The starting design is a helical minibinder of 75 residues, modelled against a bacterial PemK/MazF family toxin from a type II toxin-antitoxin system.

Target: MKRATPFQPVPGDIVFCKFPEALAATCPGPKIRPALVVDVSKDGNRVYVAYGTSQRTEQLYPGEFRVDDAASMEMAGLCKPTKFALCRKHWLALNEEWFVVPHKRRFGQCPKMGELSESLAPHMARAVETMRAARF

Starting design: MSFSELLKLVAEYDGDDFIRLMALVAAYLESKGGKLLSGLSPEERENLKIGIPQYLEIREDESEDEEERRRRRAA

Structure prediction before any mutation:
Amino acid sequence: MKRATPFQPVPGDIVFCKFPEALAATCPGPKIRPALVVDVSKDGNRVYVAYGTSQRTEQLYPGEFRVDDAASMEMAGLCKPTKFALCRKHWLALNEEWFVVPHKRRFGQCPKMGELSESLAPHMARAVETMRAARF
Amino acid sequence: MSFSELLKLVAEYDGDDFIRLMALVAAYLESKGGKLLSGLSPEERENLKIGIPQYLEIREDESEDEEERRRRRAA
């Protein structure tokens, strides 16, 4: 009778997150936003997430890539074009202080919104390349 | 390279939040009138020219979000 599976994010998941503001990195942010999972700790208790925003997505700085085609947005659970910043990442505890269940609950009672499409791998690779060129 | 391998590479190449570093640098420059550039290599100066505008965009986004929250509370 073991039907329940605890949520365990994997790299490539898009999660609904109280991502910290730039000058308040130790505190949950006031706005809940999409974030890209890039790693999970070995004990599964912390998640390494990259900042996502639907603001000013026409501008891509080094380390940023955009998700703006309909199929990729739907797979990721995004209702607007969104960009992710690979130069802005935090290890956050996998708990309710930092993560929120989306209203739609597409994946049940967990923070997951969707998944990053593998078709975006070239875009993400370019973002890594531009991040390295800026010597982060 | 697989997608999974690319995500791992991303995790390995950013142990620090570069945007937070740029935010702290911008705050310092604002407090000191811009003397930070003395002693920096050309690379370090170029990175600041890229990173500070990126942070300033984020700061503007955060300000707009806070303003929107205030307007919704006032309605």
């Amino acid at each position: 009778m073991k039907r329940a599976t605890p949520f365990q994010p994997v790299p490539g998941d898009i999660v609904f997150c109280k991502f910290p503001e730039a000058l308040a990195a130790t505190c949950p942010g006031p706005k809940i936003r999409p974030a890209l999972v890039v790693d999970v700790s070995k004990d599964g208790n912390r998640v390494y997430v990259a900042y996502g925003t639907s603001q000013r997505t026409e501008q891509l700085y080094p380390g940023e890539f955009r998700v703006d085609d309909a199929a990729s947005m739907e797979m990721a659970g995004l209702c607007k074009p969104t960009k992710f910043a690979l130069c802005r990442k935090h290890w956050l505890a996998l708990n309710e202080e930092w993560f929120v269940v989306p209203h739609k609950r597409r994946f049940g009672q967990c923070p997951k919104m969707g998944e990053l499409s593998e078709s975006l791998a070239p875009h993400m690779a370019r973002a890594v390349e531009t991040m390295r060129a800026a010597r982060f | 390279m697989s997608f999974s391998e690319l995500l791992k590479l991303v995790a390995e190449y950013d142990g620090d939040d570069f945007i937070r570093l740029m935010a702290l640098v911008a705050a310092y420059l604002e407090s000191k009138g811009g003397k930070l550039l003395s002693g920096l290599s050309p690379e370090e100066r170029e990175n600041l020219k890229i990173g500070i505008p990126q942070y300033l965009e984020i700061r503007e986004d955060e300000s707009e979000d806070e303003e929107e929250r205030r307007r919704r509370r006032a309605a």

The binder's first helix lays Phe3, Leu6 and Leu7 against a patch around target Met124, while its Val10 and Ala11 sit by target Val38. A loop leads to the second helix, near target Cys87 to His90. The long fourth helix runs past target Tyr61 and presents acidic side chains to target Lys31, Arg33, Arg56, Lys83 and Arg88.

All structures and effects described here are computed by structure prediction, and none is measured. Each design edits the binder and is compared with the template, the best design so far.

## Design 1: A11W+D65Q

What happens with A11W+D65Q? The design is predicted to bind far worse, and the model cannot place it with confidence. Binder Ala11 originally rests against target Val38, Asp39 and Tyr48, where tryptophan may be too bulky. Binder Asp65 forms salt bridges with target Lys31 and Arg33, which neutral glutamine cannot do. Either edit could be responsible.

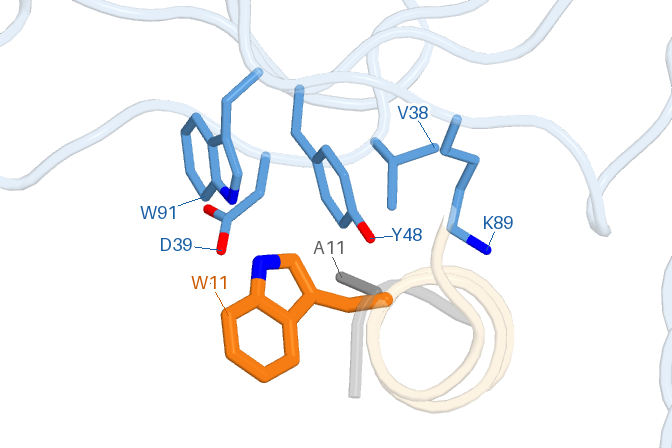
A11W near target Val38, Asp39 and Tyr48, with the old side chain in gray, the new one in orange and target residues in blue. Only one of the repeated predictions is pictured each time, with dashes for its possible hydrogen bonds; the text counts only contacts that most of the models share.

## Design 2: L6T+I50F

How does L6T+I50F compare? Predicted affinity decreases. In the first helix, Thr6 keeps leucine's contacts with target Met124 and Ala125 but loses Ala121. In the fourth, Phe50 touches target Pro62 just as isoleucine does. A smaller, more polar residue may suit the nonpolar patch poorly, though the two edits cannot be separated.

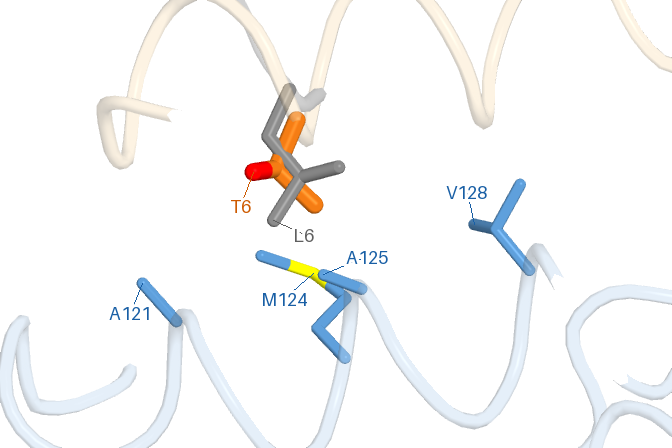
L6T beside target Ala121, Met124 and Ala125.

## Design 3: L9K

What does L9K do in the first helix? It underperforms in silico. Binder Leu9 lies against target Arg132, whereas lysine finds no lasting partner. Placing a positive charge near that arginine is a plausible cause.

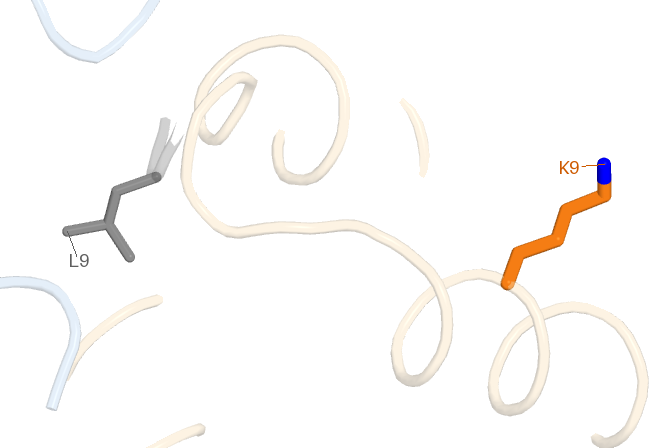
L9K, with the old binder overlaid on the new pose and no target residue near enough to draw.

## Design 4: G15S+G51A

And G15S+G51A, which replaces two glycines? Predicted affinity increases greatly, and this design becomes the template. Neither glycine has a stable contact with the target. In the loop, Ser15 now hydrogen bonds through its backbone to target Tyr48, and also bonds to the target's Cys87 backbone and Lys89. Ala51, in the fourth helix, only grazes target Phe136. The new bonds are an appealing explanation, but alanine also favors a helix more than glycine does, and neither edit is tested alone.

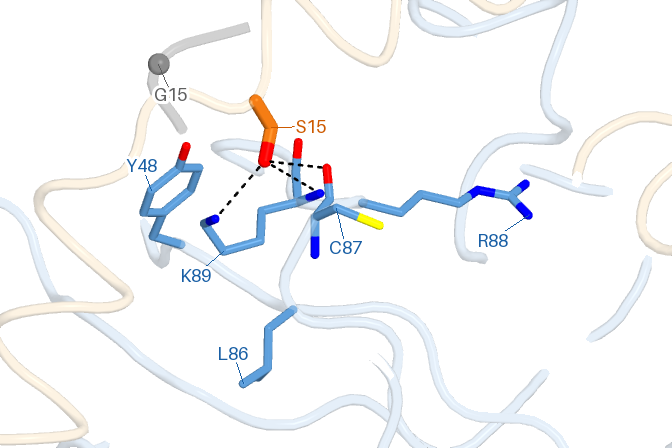
G15S among target Tyr48, Cys87 and Lys89, with the old binder overlaid on the new pose.

## Design 5: F3S

What follows from F3S at the start of the first helix? Predicted affinity holds steady, so the template stays. Phe3 covers target Leu116, Ser117, Glu118, Ala121 and Met124. Serine trades all that packing for hydrogen bonds to target Glu118, while binder Leu7 picks up target Leu36 and Val38. These gains may offset the missing ring.

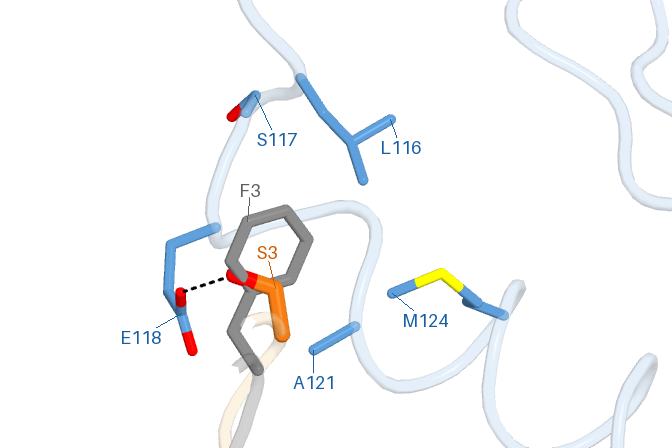
F3S next to target Leu116, Glu118, Ala121 and Met124.

## Design 6: D14F

How does the loop respond to D14F? The design is predicted to bind worse. Asp14 only brushes target Tyr48, and phenylalanine settles on nothing, so it probably leaves a greasy ring exposed. Next door, binder Ser15 loses hydrogen bonds to target Cys87 and Lys89 and gains one to Tyr48.

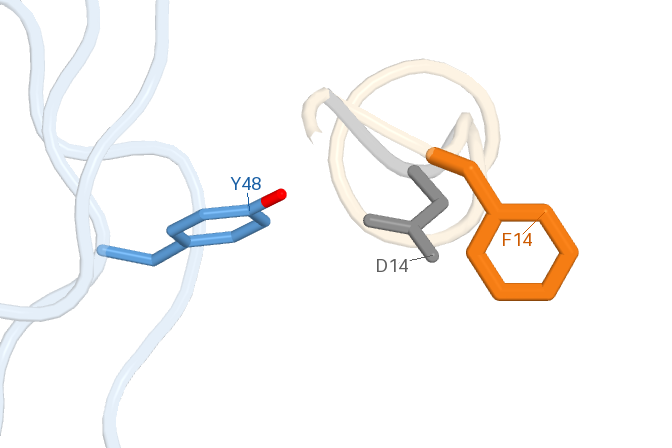
D14F near target Tyr48.

## Design 7: D17R

What about D17R, a charge reversal in the second helix? It outperforms in silico and is carried forward as the template. Where Asp17 scarcely reaches target Phe136, arginine lies against target Arg135 and Phe136 and hydrogen bonds to the Arg135 backbone. Binder Asn47 also regains a bond to the target's Ala134 backbone. Arginine's reach seems to help secure the target's C-terminal tail. Binder Ser15 gives up bonds to target Cys87 and Lys89 here, so their loss alone is unlikely to explain the D14F result.

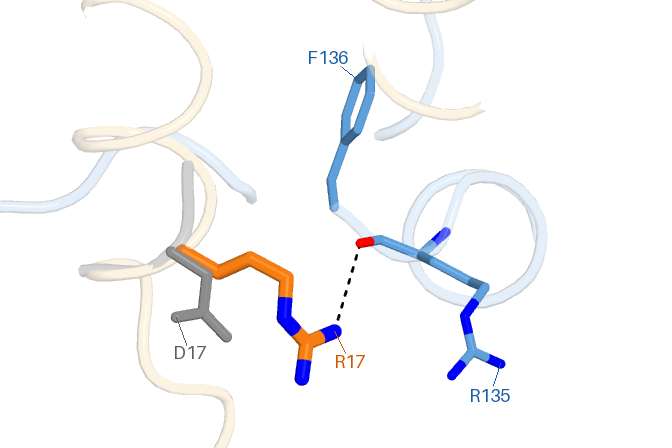
D17R alongside target Arg135 and Phe136.

## Design 8: E43A

Does E43A make a difference? The design is predicted to bind about as well as the template, which is retained. Glu43, in the fourth helix, forms a salt bridge with target Arg135, and alanine leaves no persistent contact. The bridge appears to add little, as is common when water competes for both charges.

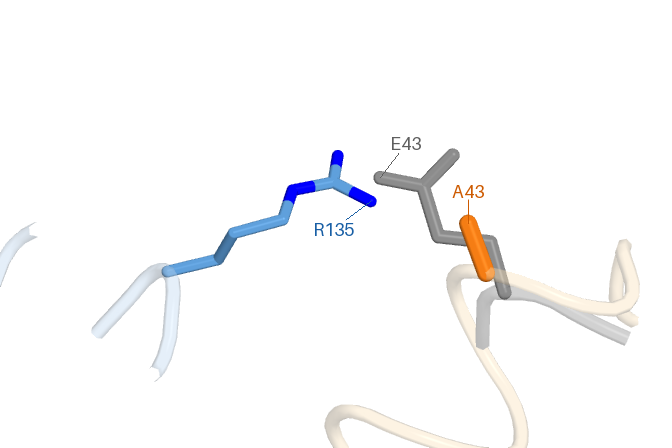
E43A opposite target Arg135.

## Design 9: Y55W

How does Y55W fare in the fourth helix? Predicted affinity decreases sharply. Tyr55 touches target Leu23, and tryptophan keeps that contact while adding Ala22. Elsewhere, binder Tyr13 leaves target Arg132, and binder Asn47 and Gln54 lose their hydrogen bonds to target Ala134 and Glu64. The larger ring may nudge the binder out of position, although the local contacts do not explain so large a drop.

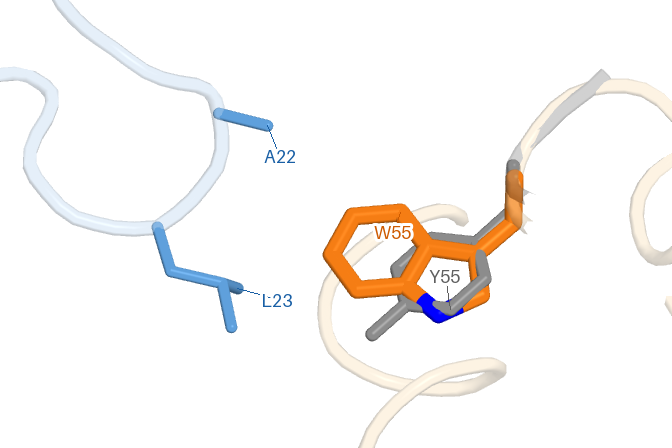
Y55W against target Ala22 and Leu23.

## Design 10: N47S+E57D

What comes of N47S+E57D, which shortens two side chains in the fourth helix? Predicted affinity is essentially unchanged, and the edits are not kept. Ser47 preserves the bond to the target's Ala134 backbone. Asp57 retains the salt bridge to target Lys83 and adds one to Arg56, while binder Glu60 and Asp61 lose theirs to that arginine. The acids seem able to share the job.

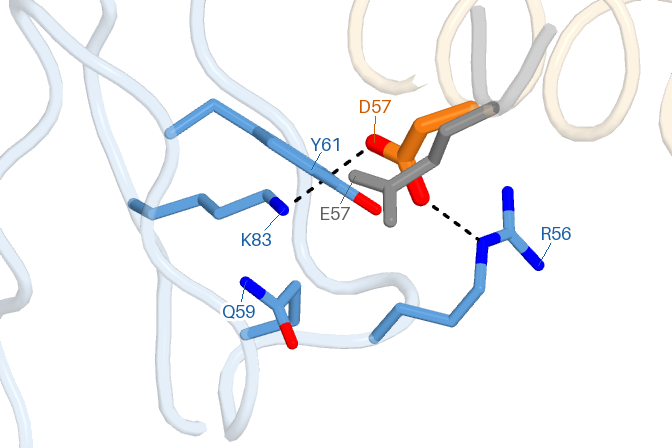
E57D among target Arg56, Tyr61 and Lys83.

## Design 11: I50L

Does I50L change anything? It matches the template in silico without replacing it. Binder Ile50 leans on target Phe136, while leucine leans on Ala134 instead. Either aliphatic shape apparently serves beside the target's tail.

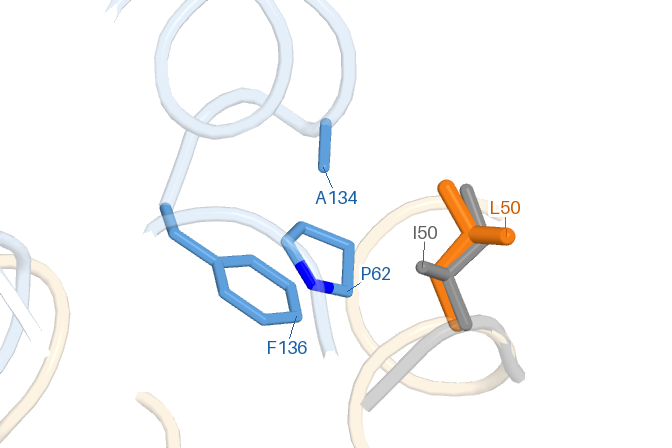
I50L near target Ala134 and Phe136.

## Design 12: L6I

What is the effect of L6I? Predicted affinity stays level, and the template stands. Isoleucine meets the same target residues as leucine: Ala121, Met124 and Ala125. Together with the earlier threonine design, this is consistent with a need for nonpolar bulk rather than one exact shape.

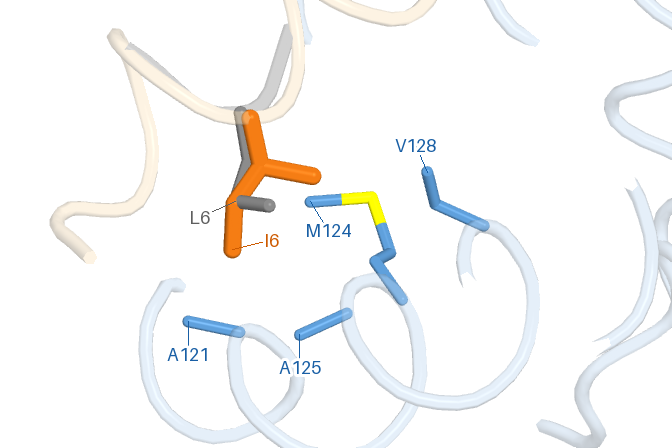
L6I against target Ala121, Met124 and Ala125.

## Design 13: F3Y+L9H

How does the first helix take F3Y+L9H? The design is predicted to bind much like the template, so neither edit is adopted. Tyr3 keeps most of phenylalanine's packing and adds a hydrogen bond to the target's Leu116 backbone. His9 replaces leucine's packing on target Arg132 with a hydrogen bond. Unlike lysine, histidine is mostly uncharged, which may be why it is tolerated in this pair.

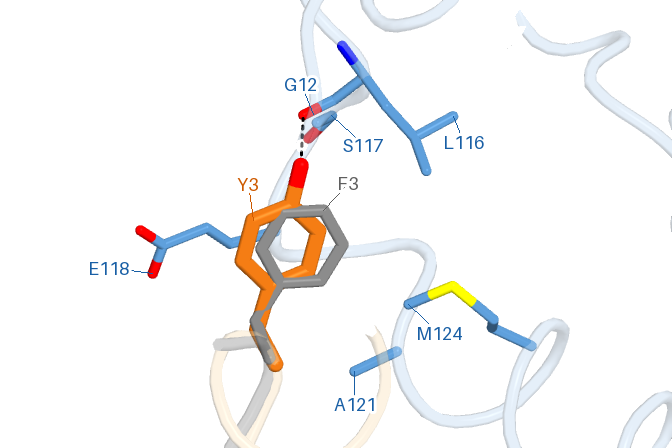
F3Y beside target Leu116, Glu118, Ala121 and Met124.

## Design 14: Q54R

Where does Q54R lead? The design is predicted to bind worse. Binder Gln54 rests on target Tyr61 and hydrogen bonds to Glu64. Arginine stays on Tyr61, forms a salt bridge with Glu64 and bonds to the target's Pro62 backbone. Farther away, binder Ile19, Ala26 and Asn47 lose contacts with target His90, Leu23 and Ala134, respectively. Accommodating the longer side chain may cost more than its new bonds return.

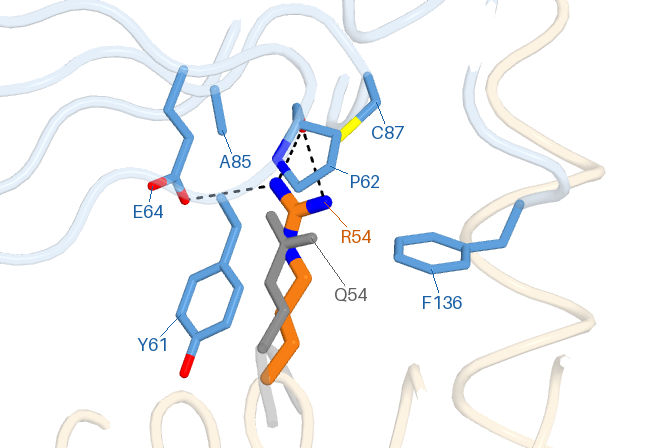
Q54R near target Tyr61, Pro62 and Glu64.

## Design 15: D61S

What does D61S do in the fourth helix? Predicted affinity hardly moves, leaving the template in place. Serine keeps the backbone hydrogen bond to target Gln55 and swaps aspartate's salt bridge with target Arg56 for a hydrogen bond. With binder Glu60 and Glu64 also pairing with that arginine, this charge looks dispensable.

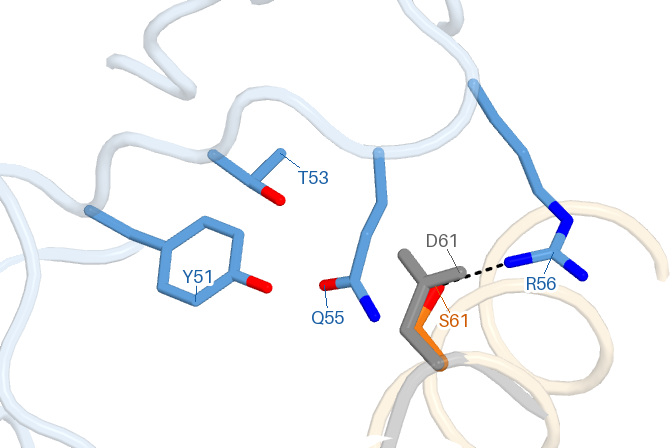
D61S next to target Gln55 and Arg56.

## Design 16: F3K+A11P

And F3K+A11P, both in the first helix? The pair underperforms in silico. Lys3 hydrogen bonds to target Leu116 and Glu118 but gives up phenylalanine's packing on Ala121 and Met124. Pro11 keeps alanine's contacts with target Val38 and Asp39 and adds Tyr48, while binder Val10 loses its backbone bond to target Lys89. Since serine is tolerated at position 3, distortion of the helix by proline is the likelier cause, though this is not isolated.

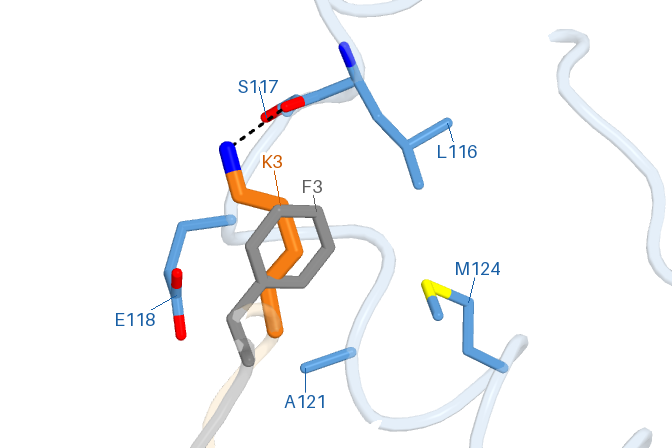
F3K by target Leu116, Glu118, Ala121 and Met124.

## Design 17: N47E

How does N47E compare? It performs on a par with the template in silico and is set aside. Glutamate exchanges asparagine's bond to the target's Ala134 backbone for a salt bridge with target Arg135, and binder Glu43 loses its own bridge to that residue. One acid seems simply to take over from another.

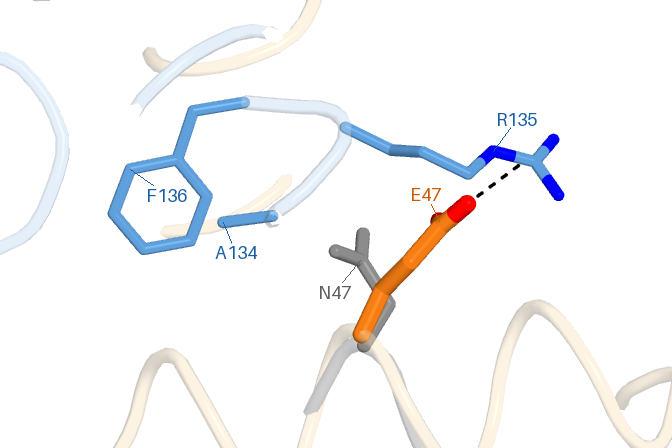
N47E near target Ala134, Arg135 and Phe136.

## Design 18: A11V+F18I

What results from A11V+F18I? The design is predicted to bind far worse. Val11 adds target Tyr48 to alanine's contacts with Val38 and Asp39. In the second helix, Ile18 keeps target Arg88 but loses phenylalanine's contacts with Cys87 and Phe136. Binder Tyr13 also loses its bond to target Lys89 and its packing on Phe136. Crowding at position 11, the missing ring at 18, or both could be at fault.

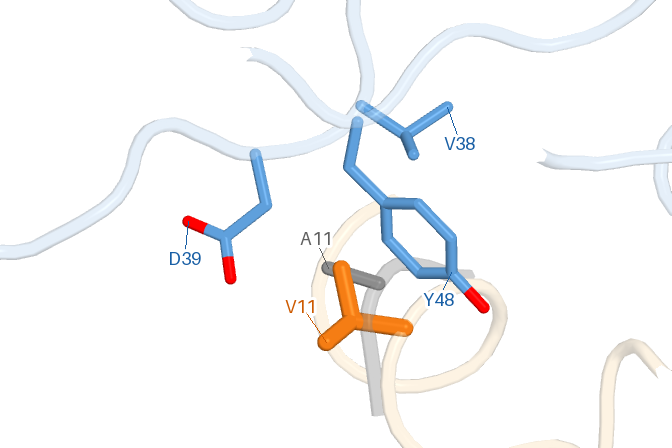
A11V against target Val38, Asp39 and Tyr48.

## What this target wants

The best design overall is design 7, which carries G15S+D17R+G51A. It has a confidently modelled interface and is predicted to bind far better than the starting design.

Final design: MSFSELLKLVAEYDSDRFIRLMALVAAYLESKGGKLLSGLSPEERENLKIAIPQYLEIREDESEDEEERRRRRAA

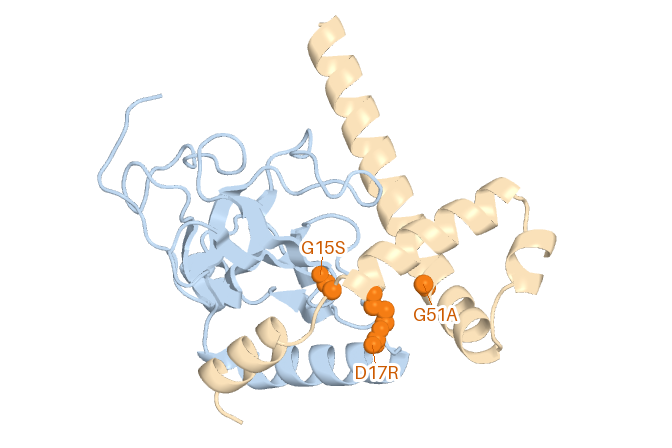
The final complex, with the target in pale blue, the binder in pale orange and side chains that differ from the start as orange spheres.

The predictions favor a binder that grips the target's C-terminal tail and the strand around its Lys89. Binder Tyr13, Arg17, Phe18, Leu21, Ile50 and Ala51 gather around target Phe136, with arginine preferred to aspartate at 17. Binder Val10, Tyr13 and Ser15 hydrogen bond to target Lys89. Serine at 15 and alanine at 51 are favored as a pair.

In the first helix, the models favor leucine or isoleucine at 6 and an uncharged residue at 9, while position 3 is more permissive. Alanine is the safest choice at 11: every design replacing it has lower predicted affinity, though each carries a second edit. The fourth helix does well with Gln54, Tyr55 and a set of acids facing the target's basic residues. Individual charges at 43 and 61 appear expendable, and position 47 accepts several polar side chains.

The predictions argue against lysine at 9, phenylalanine at 14, arginine at 54 and especially tryptophan at 55. They also suggest keeping Phe18 and Asp65, although that evidence comes only from paired edits.